Editing a minibinder against a Bacillota 4Fe-4S Mo/W bis-MGD-type domain-containing protein

The starting design is a 69-residue minibinder that lays its third strand alongside a strand of the target, while its sheet rests against a neighbouring target helix. All structures and binding effects described here come from prediction, not from laboratory tests.

Target sequence: MTRDIICTACPMGCPVTVELGENNAVLSVRGNQCKRGEKYAVAECTNPMRSLTSTVKVKGGVNPLVPVRSAKPVPKHLMLECMKIINAAEVAAPAAIGTVVVENILGTGVDIITTGSCPAKE

Starting design: MEEPYMIDPRELQEAAKGKSPEEAAEAVEELVRRRFGDRAKMIEVESDGKILAVLFEVDDNIIAFQVEL

Here is the predicted structure of the unmutated complex.
Amino acid sequence: MTRDIICTACPMGCPVTVELGENNAVLSVRGNQCKRGEKYAVAECTNPMRSLTSTVKVKGGVNPLVPVRSAKPVPKHLMLECMKIINAAEVAAPAAIGTVVVENILGTGVDIITTGSCPAKE
Amino acid sequence: MEEPYMIDPRELQEAAKGKSPEEAAEAVEELVRRRFGDRAKMIEVESDGKILAVLFEVDDNIIAFQVEL
């Protein structure tokens, strides 16, 4: 069985064809124009990865929430569990950009970090 | 540097507060679609009656949020 994937790892958006065998095994990859296109297409067929954007509570800040994201893409099937952990988490103001809120979320090796700042309330 | 897709958390919370899970999900979806239009696709909606959890996919990014009902 084959799947046609449009590669988003490259600005060109190359069409890539992935041939899958039994047990979702990748038999071949065709049409990719770069090494990243091949790797992207295989991952998308077997274990899709996505960037995660969310918010986390701020204690003592001028704002009640601050934006966060995953430092790297995370397996798509874990997103609900990631969200539950993030929403139970909290950072103390003042919060600086790049603050690790959750380390190694769900054992993925990926940290959840702030993408905005929040001064302390005074 | 890449900026995350961000929706005002106060706006999300106010849209959902005091509503049934179904009504809150519709209100939140409306806000997301006002911001992102047809780029946003709802992936998952889950509620335990106190918390509404919603996942949207926008431009190959996942936006995940919880609001209190």
């Amino acid at each position: 069985m084959t799947r046609d994937i449009i590669c988003t790892a490259c600005p060109m958006g190359c069409p890539v064809t992935v041939e899958l065998g039994e047990n979702n095994a990748v038999l071949s990859v065709r049409g990719n124009q770069c090494k990243r296109g091949e790797k992207y297409a295989v991952a998308e067929c077997t274990n899709p990865m996505r960037s995660l954007t969310s918010t986390v509570k701020v204690k003592g800040g001028v704002n009640p929430l601050v934006p966060v994201r995953s430092a790297k893409p995370v397996p798509k099937h874990l997103m609900l569990e990631c969200m539950k952990i993030i929403n139970a988490a909290e950072v103390a103001a003042p919060a600086a950009i790049g603050t690790v809120v959750v380390e190694n979320i769900l054992g993925t090796g990926v940290d959840i970090i702030t993408t905005g700042s929040c001064p302390a309330k005074e | 540097m890449e900026e995350p897709y961000m929706i005002d958390p106060r706006e999300l919370q106010e849209a959902a507060k005091g509503k049934s899970p179904e009504e809150a999900a519709e209100a939140v979806e409306e806000l997301v679609r006002r911001r992102f239009g047809d780029r946003a696709k709802m992936i998952e909606v889950e509620s335990d009656g106190k918390i509404l959890a919603v996942l949207f996919e926008v431009d190959d990014n996942i936006i995940a949020f919880q609001v209190e009902l």

Binder Ile62 and Ala64 pair through their backbones with target Ser51 and Thr53. Binder Glu44, Ala53, Leu55 and Gln66 face the helix, which presents Met79, Leu80, Met83 and Asn87. Binder Glu57 forms salt bridges with target Arg50 and Lys76, and Glu46 with target Lys84. This design is the current lead until a variant outranks it.

The first variant is I62T/A64S. Besides pairing strands, Ile62 packs against target Arg50, Leu52 and Met79, and Ala64 against target Met83. The variant is predicted to bind more loosely and is dropped. No reliable pose emerges, plausibly because hydroxyl groups suit this greasy patch poorly, though either edit could be responsible.

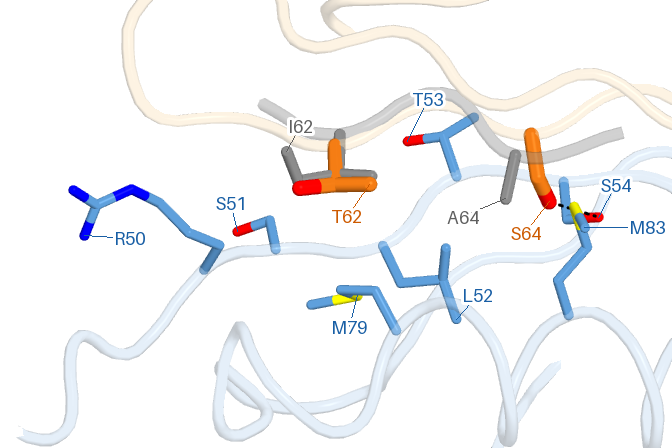
I62T/A64S, with old side chains gray, new ones orange and target residues, including Leu52, Met79 and Met83, blue. Only one of the repeated predictions is pictured each time, with dashes for its possible hydrogen bonds; a bond that most other predictions lack is treated as absent in the text.

In L55V/I63L, the original Leu55 lies against target Met79, Leu80 and Met83, while Ile63 grazes target Thr53. Predicted binding is judged equivalent, so the current lead stays. Val55 reaches only Met83, but Leu63 settles against Thr53 and binder Pro9 gains target Thr55, which may offset the loss.

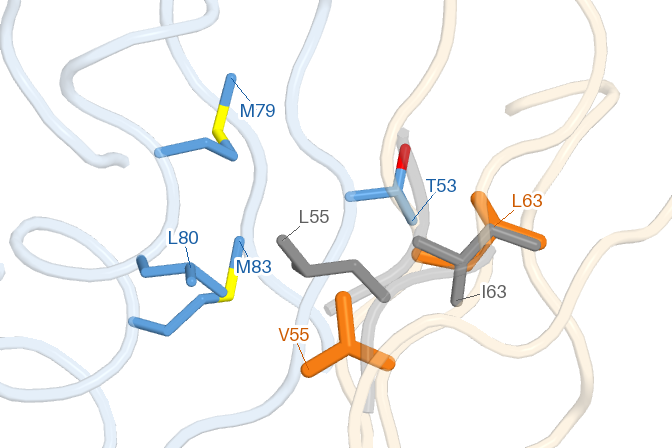
L55V/I63L beside target Thr53, Met79, Leu80 and Met83.

I62L/Q66K changes Ile62, on the Leu52 and Met79 patch, and Gln66, which rests on target Asn87. Its computed affinity about equals that of the current lead, and it is not kept. Leu62 reproduces the isoleucine's contacts, suggesting that either hydrophobic shape fits. Lys66 adds hydrogen bonds to target Ser54, Thr55 and Asn87 without net benefit, while binder Leu55 loses target Leu80.

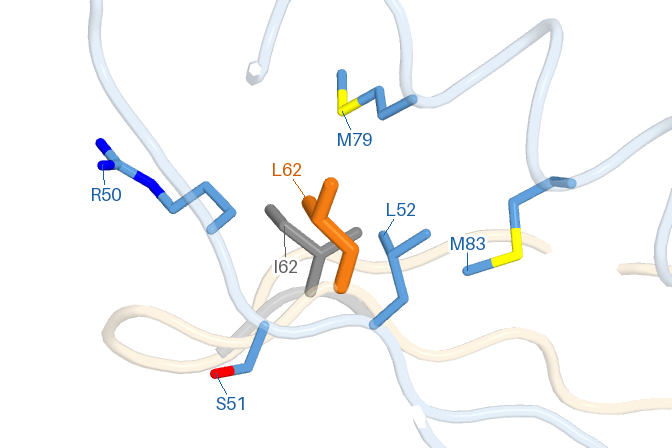
I62L beside target Arg50, Leu52 and Met79.

E57F/D60A replaces Glu57, the partner of target Arg50 and Lys76, and Asp60, which brushes target Arg50 and Ser51. This binder is expected to stick less well than the current lead and is discarded. Its placement is uncertain. Removing acids beside a positively charged patch is the likely cost.

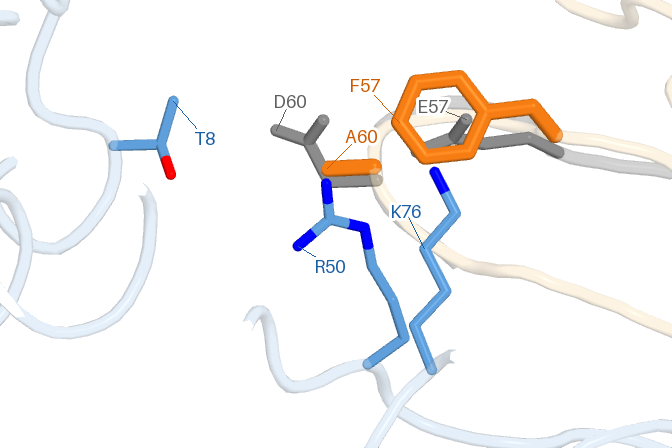
E57F/D60A, overlaid on the earlier pose, near target Arg50 and Lys76.

Y5N/L55F alters Tyr5, in faint contact with target Thr53, and Leu55 on the helix face. Looser binding is predicted, and neither edit is kept. The model finds no dependable pose. Phenylalanine may be too bulky against the helix, although losing the tyrosine could also matter.

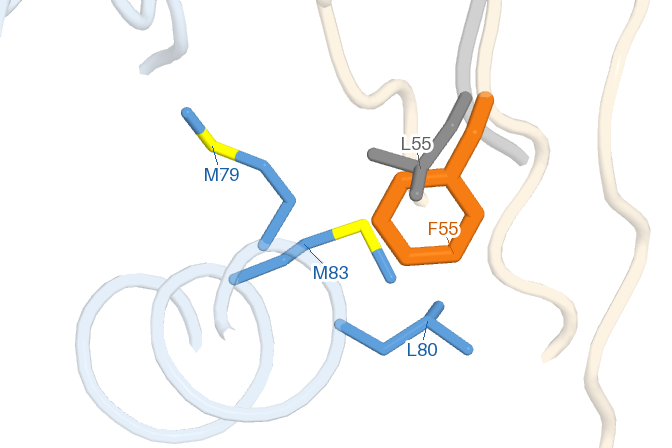
L55F, overlaid on the earlier pose, near target Met79, Leu80 and Met83.

A53I/Q66H edits Ala53, which touches target Met83, and Gln66, which touches target Asn87. Its modelled binding is judged better, and it becomes the current lead. Ile53 spans target Leu80 and Met83. His66 hydrogen-bonds to target Thr55 and Asn87 and packs against Met83 and Asn87. Fuller coverage of the helix probably helps, but the credit cannot be divided.

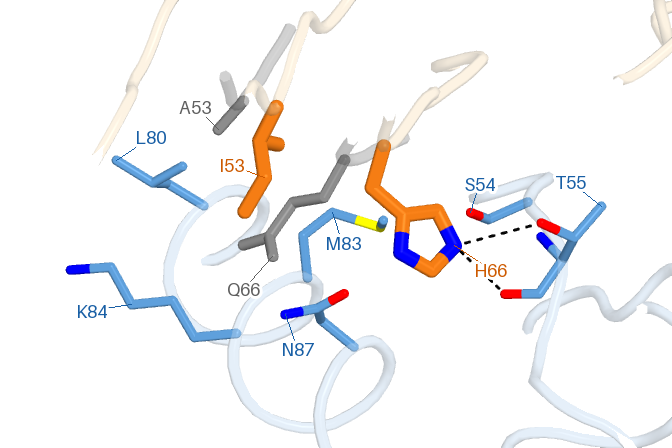
A53I/Q66H with target Thr55, Leu80, Met83 and Asn87.

E57Y/N61K changes the salt-bridging Glu57 and Asn61, which skims target Arg50 and Ser51. Predicted affinity trails the current lead by a wide margin, so the variant is set aside. It has no trustworthy pose. As with E57F, an aromatic ring replaces the acid, and the added lysine may be repelled by Arg50.

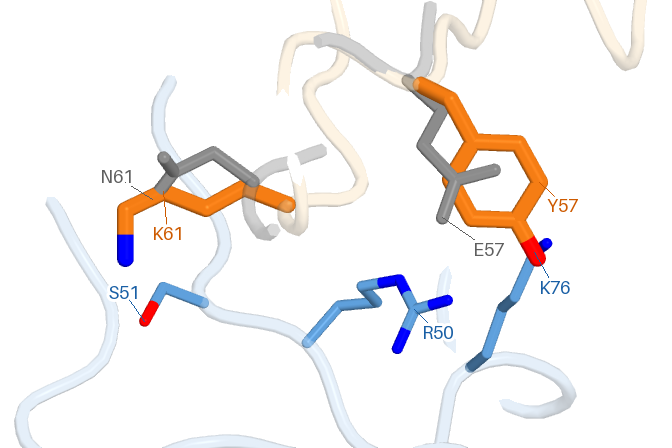
E57Y/N61K, overlaid on the earlier pose, near target Arg50, Ser51 and Lys76.

A64V/H66N replaces Ala64, between the target strand and Met83, and His66, bonded to target Thr55 and Asn87. The binder is predicted to stick about as well as the current lead, which remains. Val64 keeps the backbone pairing and packs against target Ser54 and Met83, while Asn66 makes only glancing contact. Other contacts come and go, including a new backbone bond from binder Asp60 to target Ser51, and may balance out.

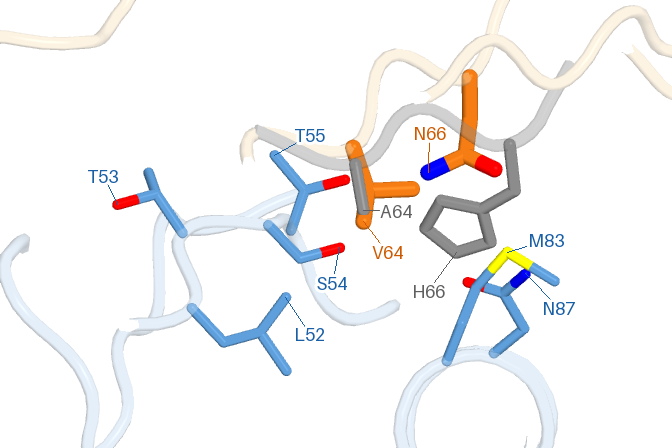
A64V/H66N with target Thr53, Ser54, Thr55, Met83 and Asn87.

In L55Q/I63V, the outgoing Leu55 now rests on target Met79, and Ile63 lightly touches target Thr53. The variant is expected to bind more loosely and is dropped. The binder shifts: Val63 packs against Thr53, but Gln55 only brushes target Met83 and Asn87, and binder Glu44 and Glu46 leave target Leu80. A polar amide on the hydrophobic helix face is the likelier culprit.

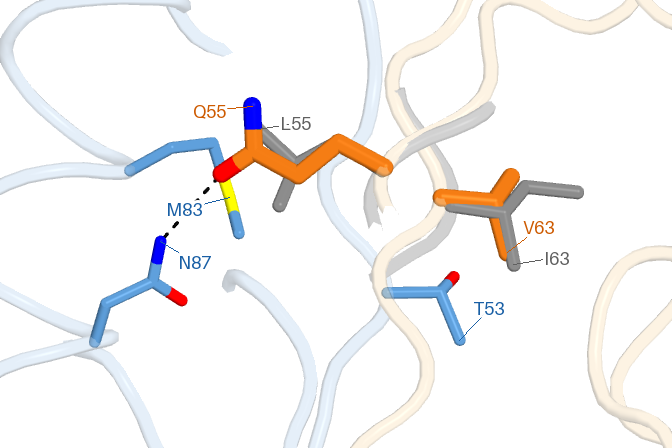
L55Q/I63V near target Thr53, Met83 and Asn87, with the old binder overlaid on the new pose.

E3P/H66N changes Glu3, which lies against target Thr115, and the hydrogen-bonding His66. Computed binding is judged equivalent, leaving the current lead in place. Pro3 grazes target Pro67 and Thr115, and Asn66 merely packs against target Asn87. With H66N tolerated twice, the histidine's hydrogen bonds appear dispensable.

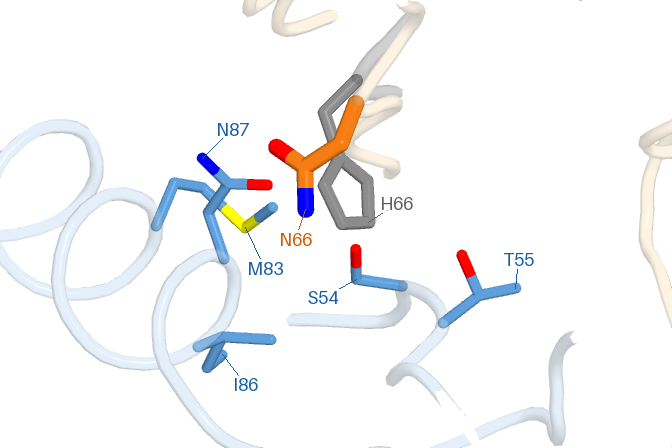
H66N near target Thr55, Met83 and Asn87.

E3K/L55V edits Glu3, by target Thr115, and Leu55, on target Met79. Its predicted affinity falls short of the current lead's, and it is not kept. No pose is reliable. Since Val55 was tolerated alongside Leu63, the charge reversal or the different surroundings may contribute.

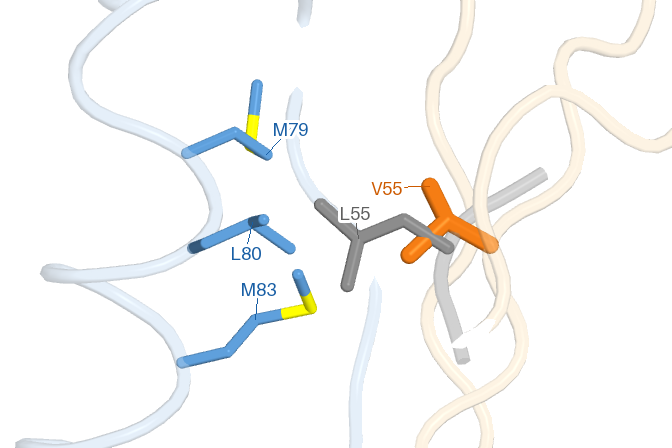
L55V near target Met79, Leu80 and Met83.

D59E/I62E changes Asp59, which has no lasting target contact, and Ile62, against target Arg50, Leu52 and Met79. This binder is expected to stick far less well and is discarded. It cannot be placed with confidence. Burying a charge where isoleucine and leucine both fit is probably costly, even with Arg50 nearby.

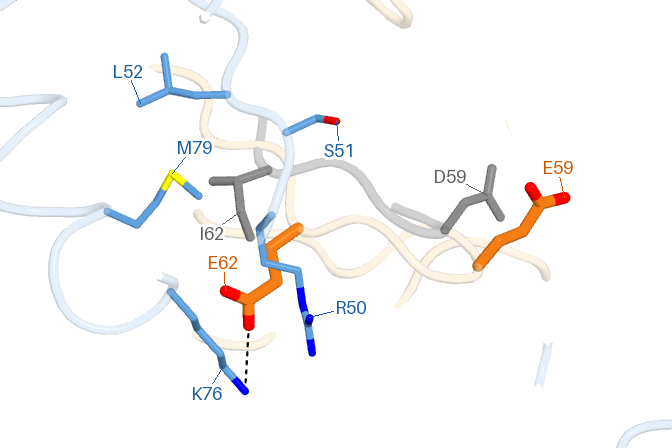
D59E/I62E near target Arg50, Leu52, Lys76 and Met79.

E46D/I63V shortens Glu46, now against target Leu80, and Ile63, which skims target Thr53. Tighter binding is predicted, and both edits enter the current lead. The new residues touch the same partners, and binder His66 additionally reaches target Ile86. A subtle reseating may help, but the contacts explain little.

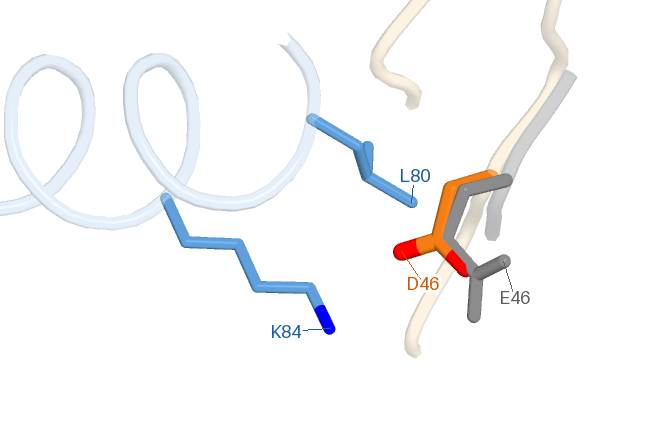
E46D near target Leu80 and Lys84.

I43V/L55V trims Ile43, which grazes target Lys76, and Leu55, currently against target Met79 and Leu80. Modelled binding is judged far worse, so the current lead stands. No convincing pose is found. Shrinking both side chains may leave the helix poorly supported or loosen the binder's own packing.

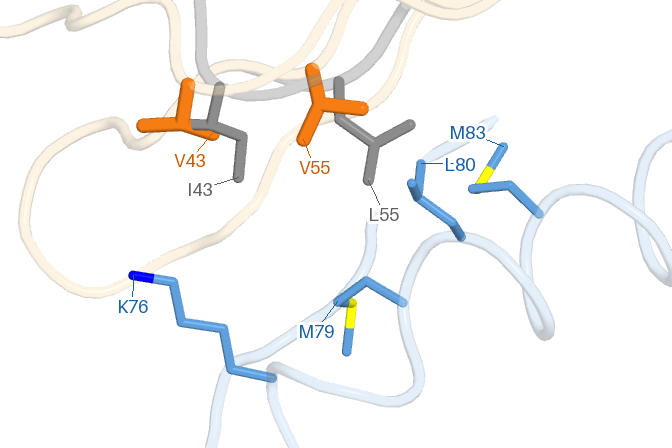
I43V/L55V near target Lys76, Met79, Leu80 and Met83.

M1G/E2P alters the binder's tip, where Met1 has no persistent contact and Glu2 brushes target Thr115. The predicted affinity far exceeds that of the current lead, which this variant replaces. Neither new residue holds any steady contact with the target, so the contacts leave the gain unexplained.

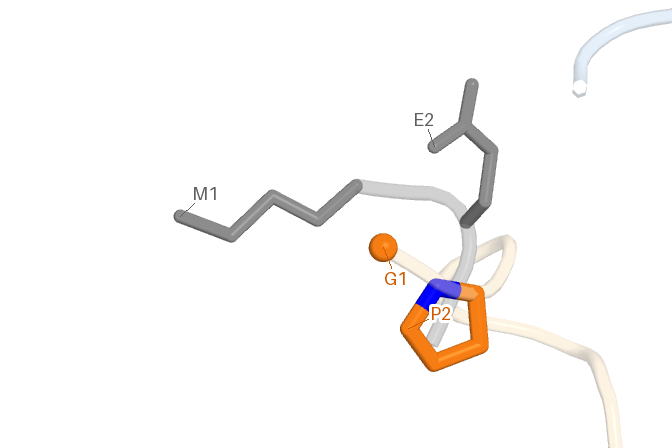
M1G/E2P, with the old binder overlaid on the new pose and no target residue close enough to draw.

P4E/F65Y changes Pro4, which makes no steady contact, and Phe65, which just reaches target Ser54. The binder is predicted to stick far less well and is dropped. Neither new residue engages the target; binder Met6 gains target Pro67 while His66 loses target Ile86. These small changes hardly account for the drop, which might arise within the binder's fold.

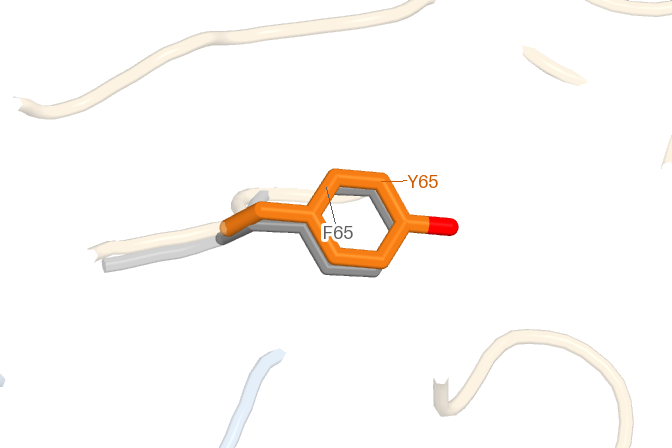
F65Y, with no target residue close enough to draw.

The best design overall carries M1G/E2P/E46D/A53I/I63V/Q66H. It is predicted to bind far better than the start, with a confidently modelled interface.

Final design: GPEPYMIDPRELQEAAKGKSPEEAAEAVEELVRRRFGDRAKMIEVDSDGKILIVLFEVDDNIVAFHVEL

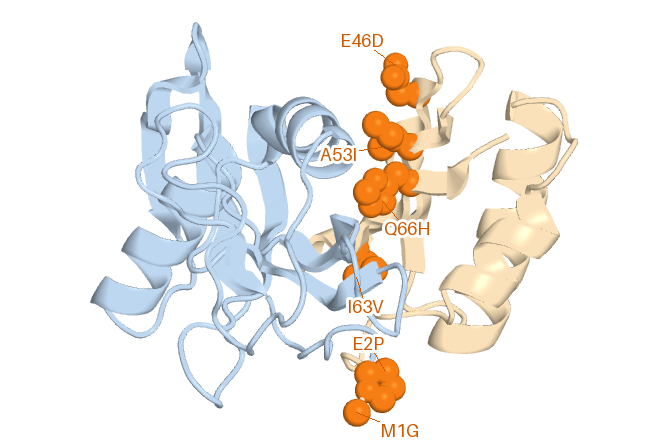
The final complex, with the target pale blue, the binder pale orange and side chains that differ from the start as orange spheres.

The predictions favor a binder that pairs its backbone with target Ser51 and Thr53 through positions 62 and 64 and covers target Leu52, Met79, Leu80 and Met83 with aliphatic side chains. That means isoleucine or leucine at binder position 62, alanine or valine at 64, leucine at 55 and probably isoleucine at 53. They also favor glutamate at 57, facing target Arg50 and Lys76. Position 66 accepts several polar residues near target Asn87, and the glycine-proline tip is favored for unclear reasons.

With the caution that every edit was tested in a pair, the predictions argue against polar or charged residues at binder position 62, serine at 64, aromatics at 57, and glutamine or phenylalanine at 55, where valine is also risky. Extra hydrogen bonds alone do not promise a predicted gain, and residues outside the interface cannot be assumed safe to change.